The target is the virion structural protein of Salacisavirus pssm2, possibly a single domain of it.

Target sequence: MQAVFTTNITIYTGTDFAQTFVLEDTQSNSVMNLNDYTGCAQLKRFESSTKTADFAISFASDRNTGRLSIEMLESVTSTLKPGKYFYDLLLNSPNGTTTRVVEGVALVKKSVTRL

Starting binder, a nanobody numbered sequentially along its chain: QVQLVESGGGLVQAGGSLRLSCAASESIRRFYAMGWFRQAPGPEREFVATIWSILGNTYYRNSVKGRFTISRDNAKNTVYLQMNNMKPEDTAVYYCAALGGYLGDGPEYYDYWGQGTQVTVSS

In silico complex, binder last:
Amino acid sequence: MQAVFTTNITIYTGTDFAQTFVLEDTQSNSVMNLNDYTGCAQLKRFESSTKTADFAISFASDRNTGRLSIEMLESVTSTLKPGKYFYDLLLNSPNGTTTRVVEGVALVKKSVTRL
Amino acid sequence: QVQLVESGGGLVQAGGSLRLSCAASESIRRFYAMGWFRQAPGPEREFVATIWSILGNTYYRNSVKGRFTISRDNAKNTVYLQMNNMKPEDTAVYYCAALGGYLGDGPEYYDYWGQGTQVTVSS
């Protein structure tokens, strides 16, 4: 059984964003084998059902490490309005099972520096 | 409008090496990932290698792990594929591709493609 990892993230508008997670199987105390997994991660306004943006998902080269990252390019973060958002990360296993593995609040803040 | 231009293809003997280059018309840091795909006669286009821009993660098709290395030079807006210990089954047209928006992680989601460069490995 896989536990949902709840964590909050901060996204600064106008910057690239990346956050790495290490996923573990709570029954075995070992990292997940992510071979042949796919995933989807989305950012939504807390009070809205409409998707605001997608995160890209980047799996580590060695899928046996349980490591993956959610990423958002500066060109996308520049379009976000500051505020409180909700995000999650769903994985699709090679056998067709879909599970939520990460969730939390995303705080979108305006960058002080302008590029 | 993004343009990708491959170079470095050609004929190589089995066991030999080639280095492919892909020059982008824009900063490669503007893409989530860049990579290489190949198409041999008969089979569909297949994934070879990708490099992701923010964290630098790399991915390889199992059959090329340990033989091929993807790398990048952000200052030159160029991605490279070093191909060592080449085999006849590596013969294909090699395409550079870039992932500009993220709709999924499969090869069908790559937005920009080069024209391809032929790589031929003789016995």

Every structure and every change in binding described here is computed, not measured.

## Design 1: Y32W, Y102N, D105W

The binder's Tyr32, in CDR1, lies against target Ala56, Glu71, Met72 and Leu73 and hydrogen-bonds to the Leu73 backbone. In CDR3, Tyr102 rests on target Ala56, while Asp105 has no steady partner. Are these edits predicted to hurt binding?

Result: Yes, they hurt it. Trp32 reaches target Val76 but loses Glu71 and the hydrogen bond, Asn102 lets go, and Trp105 only grazes target Ile57. The lost bond is a plausible cause, though the edits are not separated. The starting design remains the baseline.

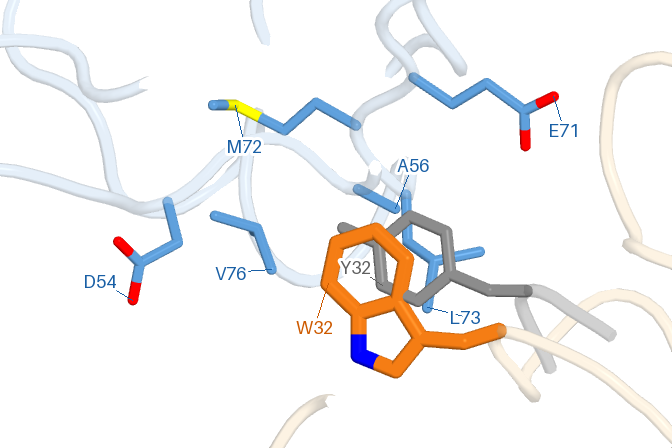
Y32W near target Ala56, Glu71, Leu73 and Val76, with the old side chain gray, the new one orange and target residues blue. The close-ups each come from a single predicted structure, whose polar contacts are dashed; a bond that most other predictions lack is treated as absent in the text.

## Design 2: L55G, Y59F

In the binder's CDR2, Leu55 covers target Ala18. Tyr59 hydrogen-bonds to target Ser58 and the backbone of Phe59 and Ala60, and lies along residues 59 to 61. Does this variant weaken or strengthen the modelled association?

Result: It weakens it greatly, and no reliable complex emerges. Glycine removes a hydrophobic side chain and phenylalanine removes a hydrogen-bonding hydroxyl, so either could be responsible.

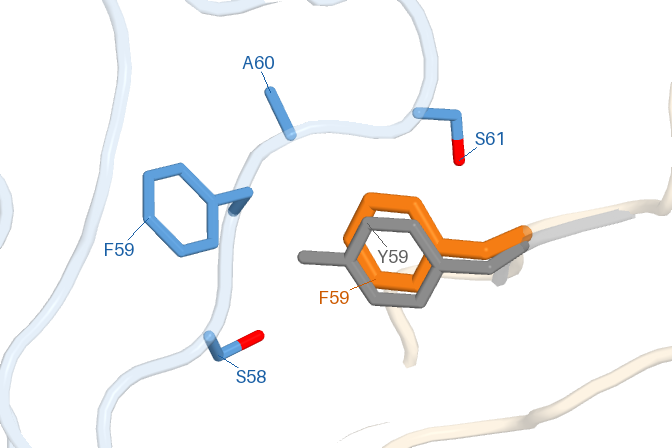
Y59F laid onto the baseline's pose, beside target Ser58, Phe59, Ala60 and Ser61.

## Design 3: R29K, R30S, Y102R

The binder's Arg29 and Arg30 brush target Leu73, Arg29 also skims Asp16, and Tyr102 sits on Ala56. Is the variant predicted to strengthen or weaken binding?

Result: Neither; predicted binding stays about the same, and the baseline stands. Lys29 and Ser30 still brush Leu73. Arg102 finds no steady partner, but the binder's Leu103 settles onto target Asp54, Phe55 and Ala56, perhaps making up for the lost ring.

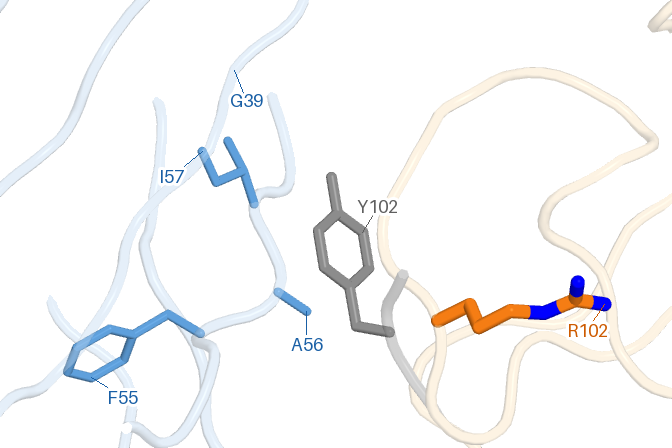
Y102R near target Phe55, Ala56 and Ile57.

## Design 4: Y59L, Y102D

These edits replace the binder tyrosines that meet target residues 58 to 61 and Ala56, respectively. Do they render the binder less effective in the prediction?

Result: Yes, less effective. Leu59 makes no hydrogen bonds and only grazes target Ser61, and Asp102 disengages. The binder's Leu103 again moves onto Ala56, but that probably cannot repay losses at two sites.

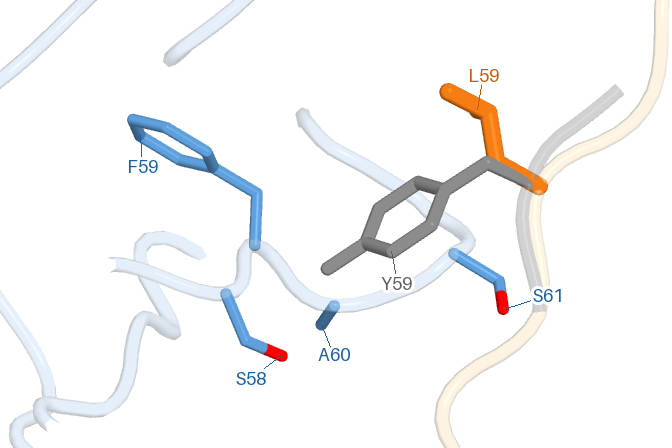
Y59L beside target Ser58, Phe59, Ala60 and Ser61.

## Design 5: N57H, Y102V

The binder's Asn57, in CDR2, hydrogen-bonds to target Ser58, and Tyr102 leans on target Ala56. Are the edits expected to undermine what the baseline does well?

Result: Yes, they undermine it. His57 keeps only a faint touch on Ser58. Val102 meets target Asp54, Phe55 and Ala56, and the binder's Asp105 gains a salt bridge to target Arg63. These gains make the decline hard to explain from contacts alone.

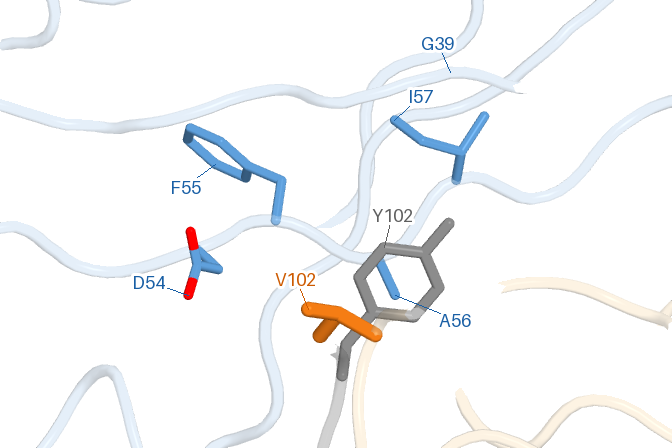
Y102V near target Asp54, Phe55 and Ala56.

## Design 6: L55W

The binder's Leu55, which rests on target Ala18, becomes tryptophan. Does this edit hurt predicted binding?

Result: Yes, severely, leaving no dependable binding pose. With only one edit, the loss belongs to this position. The indole ring is probably too bulky for the place that leucine fills.

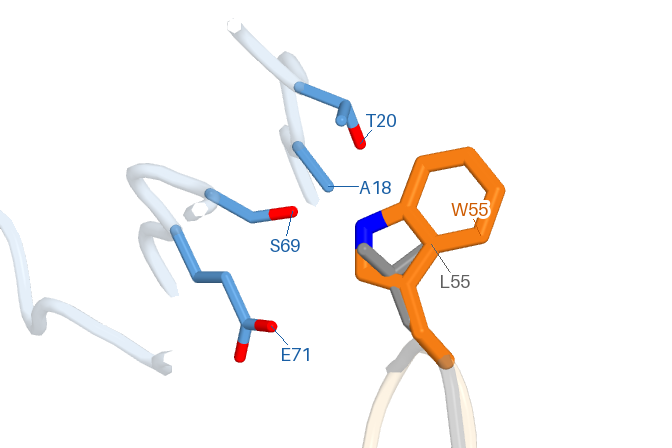
L55W near target Ala18, Thr20, Ser69 and Glu71.

## Design 7: L103R

In the baseline, the binder's Leu103, in CDR3, has no steady contact with the target. Does arginine here weaken or strengthen the computed association?

Result: It strengthens it, and this design becomes the baseline. Arg103 has no steady partner either, so its contacts do not explain the gain. A charged side chain may suit an exposed position better, or it may shift the loop.

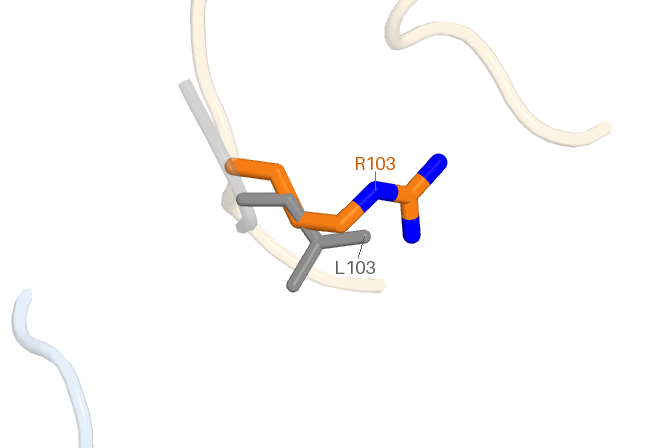
L103R, with no target residue close enough to be drawn.

## Design 8: Y32F, Y102V

The binder's Tyr32 lies on target Ala56 and residues 71 to 73, hydrogen-bonding to the Leu73 backbone. Tyr102 now touches both Ala56 and Ile57 of the target. Is this pair of edits predicted to strengthen or weaken binding?

Result: It is predicted to weaken it greatly, with no settled arrangement of the two proteins. Phenylalanine lacks the hydroxyl for the backbone bond, a likely cost, although Val102 may contribute.

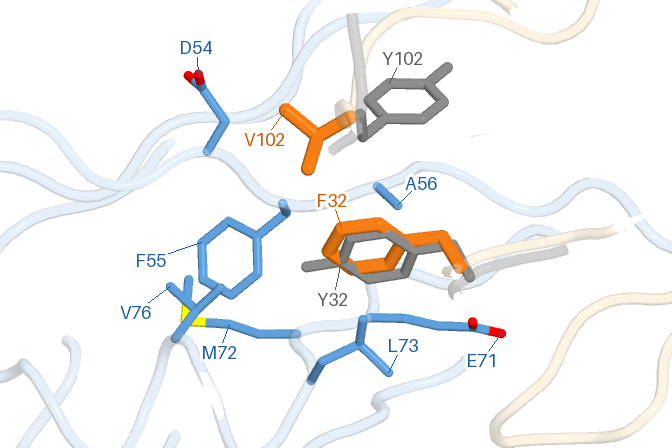
Y32F and Y102V near target Ala56, Glu71, Met72 and Leu73.

## Design 9: N57Y, Y59V, G100S

The binder's Asn57 and Tyr59 both hydrogen-bond to target Ser58, and Tyr59 also engages target Phe59 and Ser61. Gly100, in CDR3, skims target Leu73. Do the edits make the modelled binder less effective?

Result: No, it is about equally effective, and the baseline stays. Val59 keeps only light contacts and Ser100 still skims Leu73, while Tyr57 spreads over target Ser58, Phe59 and Ala60. The new ring may take over from the one removed two positions along.

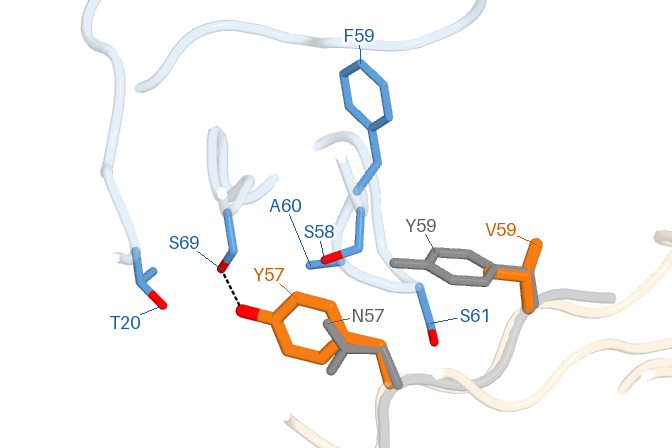
N57Y and Y59V beside target Ser58, Phe59, Ala60 and Ser61.

## Design 10: F31Y, Y32F, D105S

The binder's Phe31 grazes target Leu73, Tyr32 hydrogen-bonds to that residue's backbone, and Asp105 lightly touches target Arg63. Are these edits predicted to undermine the baseline's hold?

Result: Yes, badly, and no trustworthy complex forms. Y32F has now accompanied a large loss with two different sets of edits. That points to its missing hydroxyl, which the one added at position 31 apparently cannot replace.

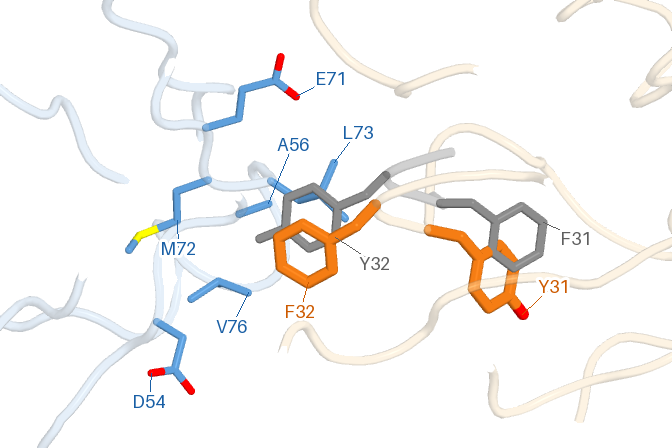
F31Y and Y32F near target Ala56, Glu71, Met72 and Leu73.

## Design 11: R30S, W52R, S53L

The binder's Trp52, in CDR2, lies across target Ala56, Ile57 and Ser58. Arg30 brushes target Leu73, and Ser53 has no steady partner. Do these edits hurt predicted binding?

Result: No, they help, and all three enter the baseline. Arg52 keeps contact with Ser58, hydrogen-bonds to the Ile57 backbone and forms a salt bridge with target Glu71. Ser30 still brushes Leu73, and Leu53 stays unengaged. The arginine's polar links are the likeliest source of the gain, though this design does not isolate them.

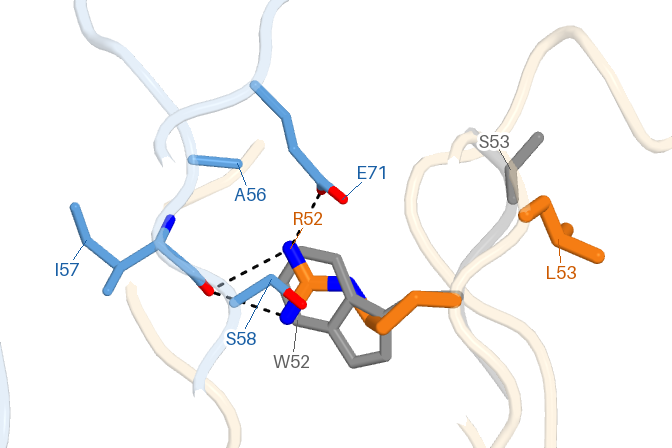
W52R and S53L near target Ala56, Ile57, Ser58 and Glu71.

## Design 12: S30N, I54F, Y59F

The binder's Ile54, in CDR2, nestles against target Asp16, Glu71 and Leu73. Ser30 skims Leu73, and Tyr59 hydrogen-bonds to target Ser58 and the Phe59 backbone. Does the variant weaken or strengthen the expected association?

Result: It weakens it sharply, and the binder finds no reliable placement. A ring at position 54 may crowd the target, and Y59F again removes a hydroxyl. Their shares of the loss cannot be told apart.

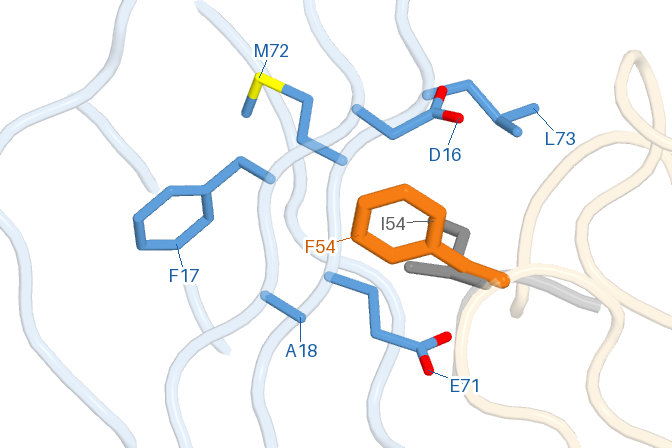
I54F laid onto the baseline's pose, near target Asp16, Glu71 and Leu73.

## Design 13: I54P

Here the binder's Ile54, against target Asp16, Glu71 and Leu73, changes alone. Is proline predicted to strengthen or weaken binding?

Result: It is predicted to weaken it greatly, with no well-defined complex. Proline reaches less far and constrains the backbone, so it may both give up these contacts and distort CDR2.

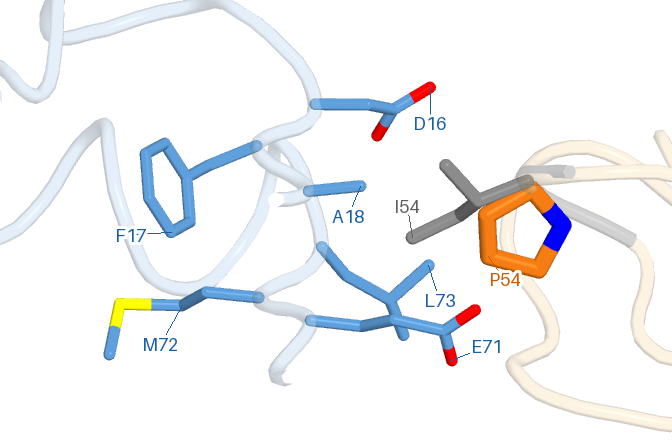
I54P laid onto the baseline's pose, near target Asp16, Glu71 and Leu73.

## Design 14: G101S, D111Q

Neither Gly101 nor Asp111, both in the binder's CDR3, makes steady contact with the target. Do the edits render the binder less effective in the model?

Result: No, more effective, and both join the baseline. Ser101 and Gln111 also lack steady partners, so the cause is unclear. Serine might stiffen the loop, and shedding a negative charge might help near the target's acidic residues.

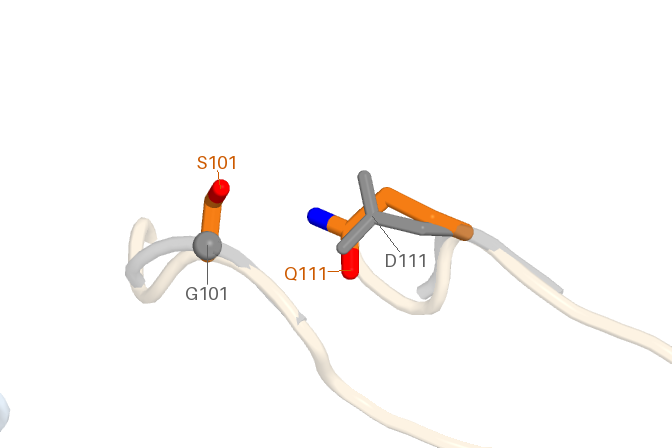
G101S and D111Q, with no target residue close enough to be drawn.

## Design 15: R52K, I54M

The binder's Arg52 links the target's Ile57 backbone to Glu71 while touching Ser58, and Ile54 meets target Asp16, Glu71 and Leu73. Are these edits expected to undermine that grip?

Result: Yes, they undermine it. Met54 keeps the same partners, and Lys52 keeps the backbone bond and Ser58 but loses the salt bridge. Lysine's shorter side chain and single amino group probably cannot serve both sites, although methionine may share the blame.

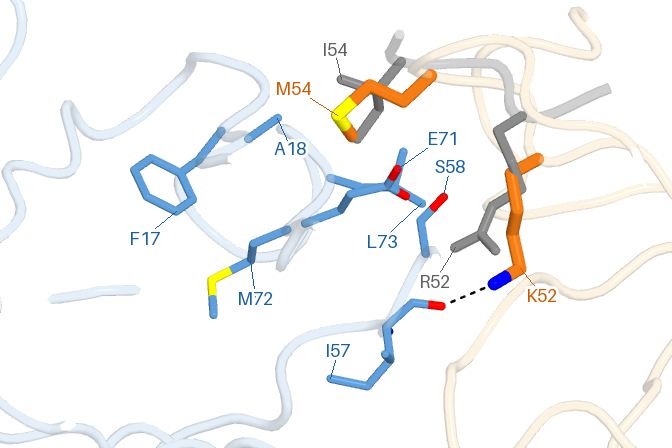
R52K and I54M near target Ile57, Ser58, Glu71 and Leu73.

## Design 16: Y32F, G100S, Y102I

The binder's Tyr32 hydrogen-bonds to the target's Leu73 backbone, and Gly100 grazes that residue. Tyr102 covers target Ala56 and Ile57 and now hydrogen-bonds to the Ile57 backbone. Do the edits hurt computed binding?

Result: Yes, heavily. Phe32 keeps the tyrosine's packing partners but loses its hydrogen bond. Ile102 shifts to target Asp54 and Ala56, Ser100 disengages, and the binder's Arg52 and Tyr59 each lose a hydrogen bond. Packing alone seems insufficient at position 32, though Y32F again has company.

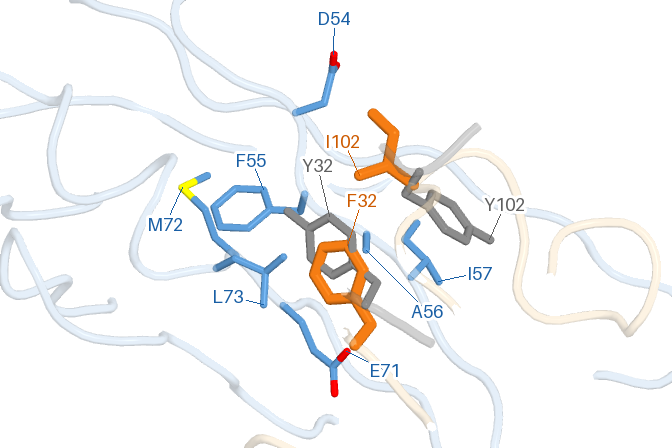
Y32F and Y102I near target Asp54, Ala56, Ile57 and Leu73.

## Design 17: R52Y

The binder's Arg52, which engages target Ile57, Ser58 and Glu71, is the only residue changed. Does tyrosine weaken or strengthen the predicted association?

Result: It weakens it greatly. Tyr52 still lies against Ser58, but both the backbone hydrogen bond and the salt bridge disappear. This single edit supports the idea that arginine's polar links are what make it valuable.

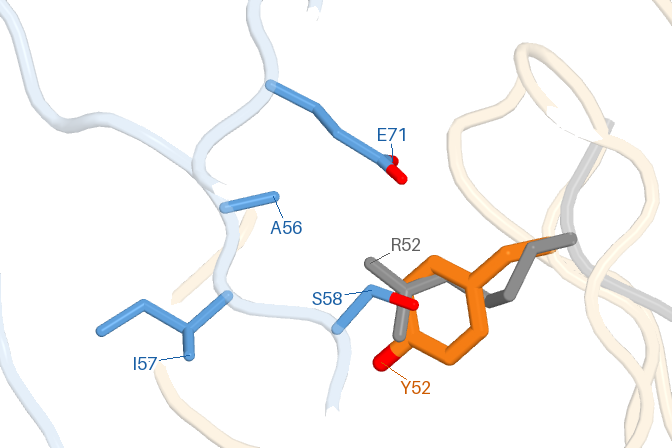
R52Y near target Ala56, Ile57, Ser58 and Glu71.

## Design 18: L53R, N57T, P107E

The binder's Leu53 and, in CDR3, Pro107 have no steady partners, while Asn57 now only skims target Ser58. Is the variant predicted to strengthen or weaken binding?

Result: Neither; predicted binding hardly moves, and the baseline is kept. Arg53 forms a salt bridge with target Asp16, and the binder's Arg29 gains one with target Glu74. Thr57 brushes target Ser58, Phe59 and Ser61, and Glu107 stays free. The new bridges may be too exposed to water to add much.

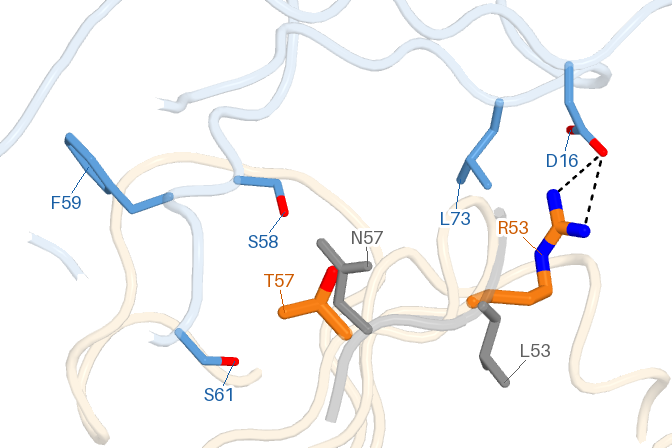
L53R and N57T near target Asp16, Ser58, Phe59 and Ser61.

## Design 19: Y102F

The binder's Tyr102 rests on target Ala56 and Ile57 and hydrogen-bonds to the Ile57 backbone. Does phenylalanine leave the binder less effective in the prediction?

Result: No, about equally effective, so the baseline keeps its tyrosine. Phe102 retains both packing partners without the hydrogen bond, which suggests that this hydroxyl contributes little.

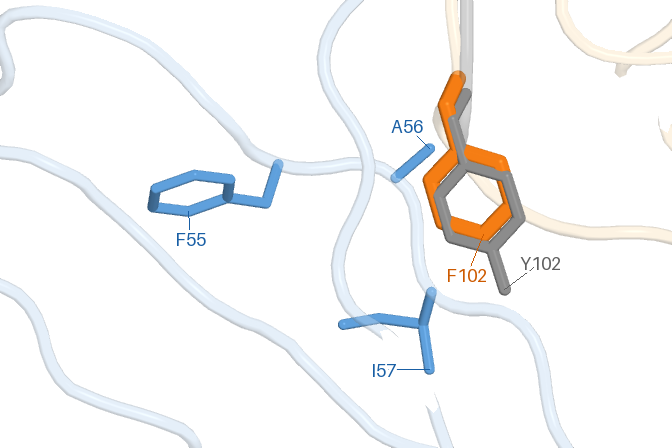
Y102F beside target Phe55, Ala56 and Ile57.

## What the target wants

The best binder overall is design 14, carrying R30S, W52R, S53L, G101S, L103R and D111Q. It is predicted to bind far better than the starting design, and its interface is modelled with confidence.

Final sequence: QVQLVESGGGLVQAGGSLRLSCAASESIRSFYAMGWFRQAPGPEREFVATIRLILGNTYYRNSVKGRFTISRDNAKNTVYLQMNNMKPEDTAVYYCAALGSYRGDGPEYYQYWGQGTQVTVSS

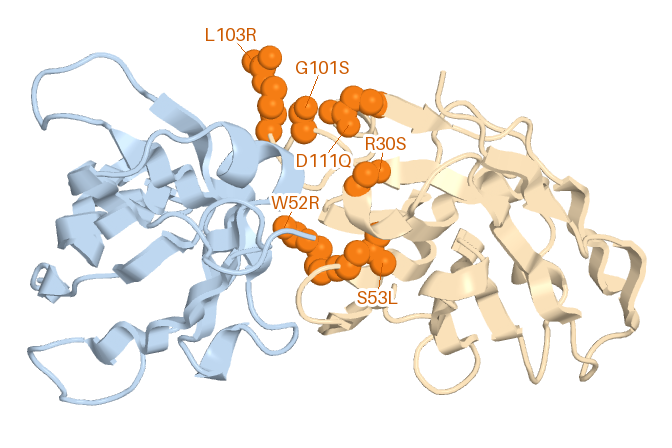
The whole final complex, with the target pale blue, the binder pale orange and side chains that differ from the start as orange spheres.

The predictions favor a binder that hydrogen-bonds to the target's exposed backbone and packs closely around those bonds. At binder position 52 they favor arginine, which reaches both the target's Ile57 backbone and Glu71. At 32 they favor tyrosine, bonded to the target's Leu73 backbone; every design replacing it fares worse, though always alongside other edits. At 54 and 55 they favor isoleucine and leucine, medium-sized hydrophobic side chains lying against target Asp16, Glu71 and Leu73 and against Ala18, respectively.

The target stretch from Ser58 to Ser61 appears to want a tyrosine, supplied by binder position 59 or perhaps by 57. Position 102, over target Ala56 and Ile57, is more forgiving and accepts phenylalanine. Away from direct contact, the predictions favor Arg103 and the pair Ser101 and Gln111, for reasons that remain uncertain.

They argue against tyrosine at binder position 52, proline at 54 and tryptophan at 55, and less directly against lysine at 52 and phenylalanine at 32, 54 or 59. Extra salt bridges around the rim bring no evident predicted gain.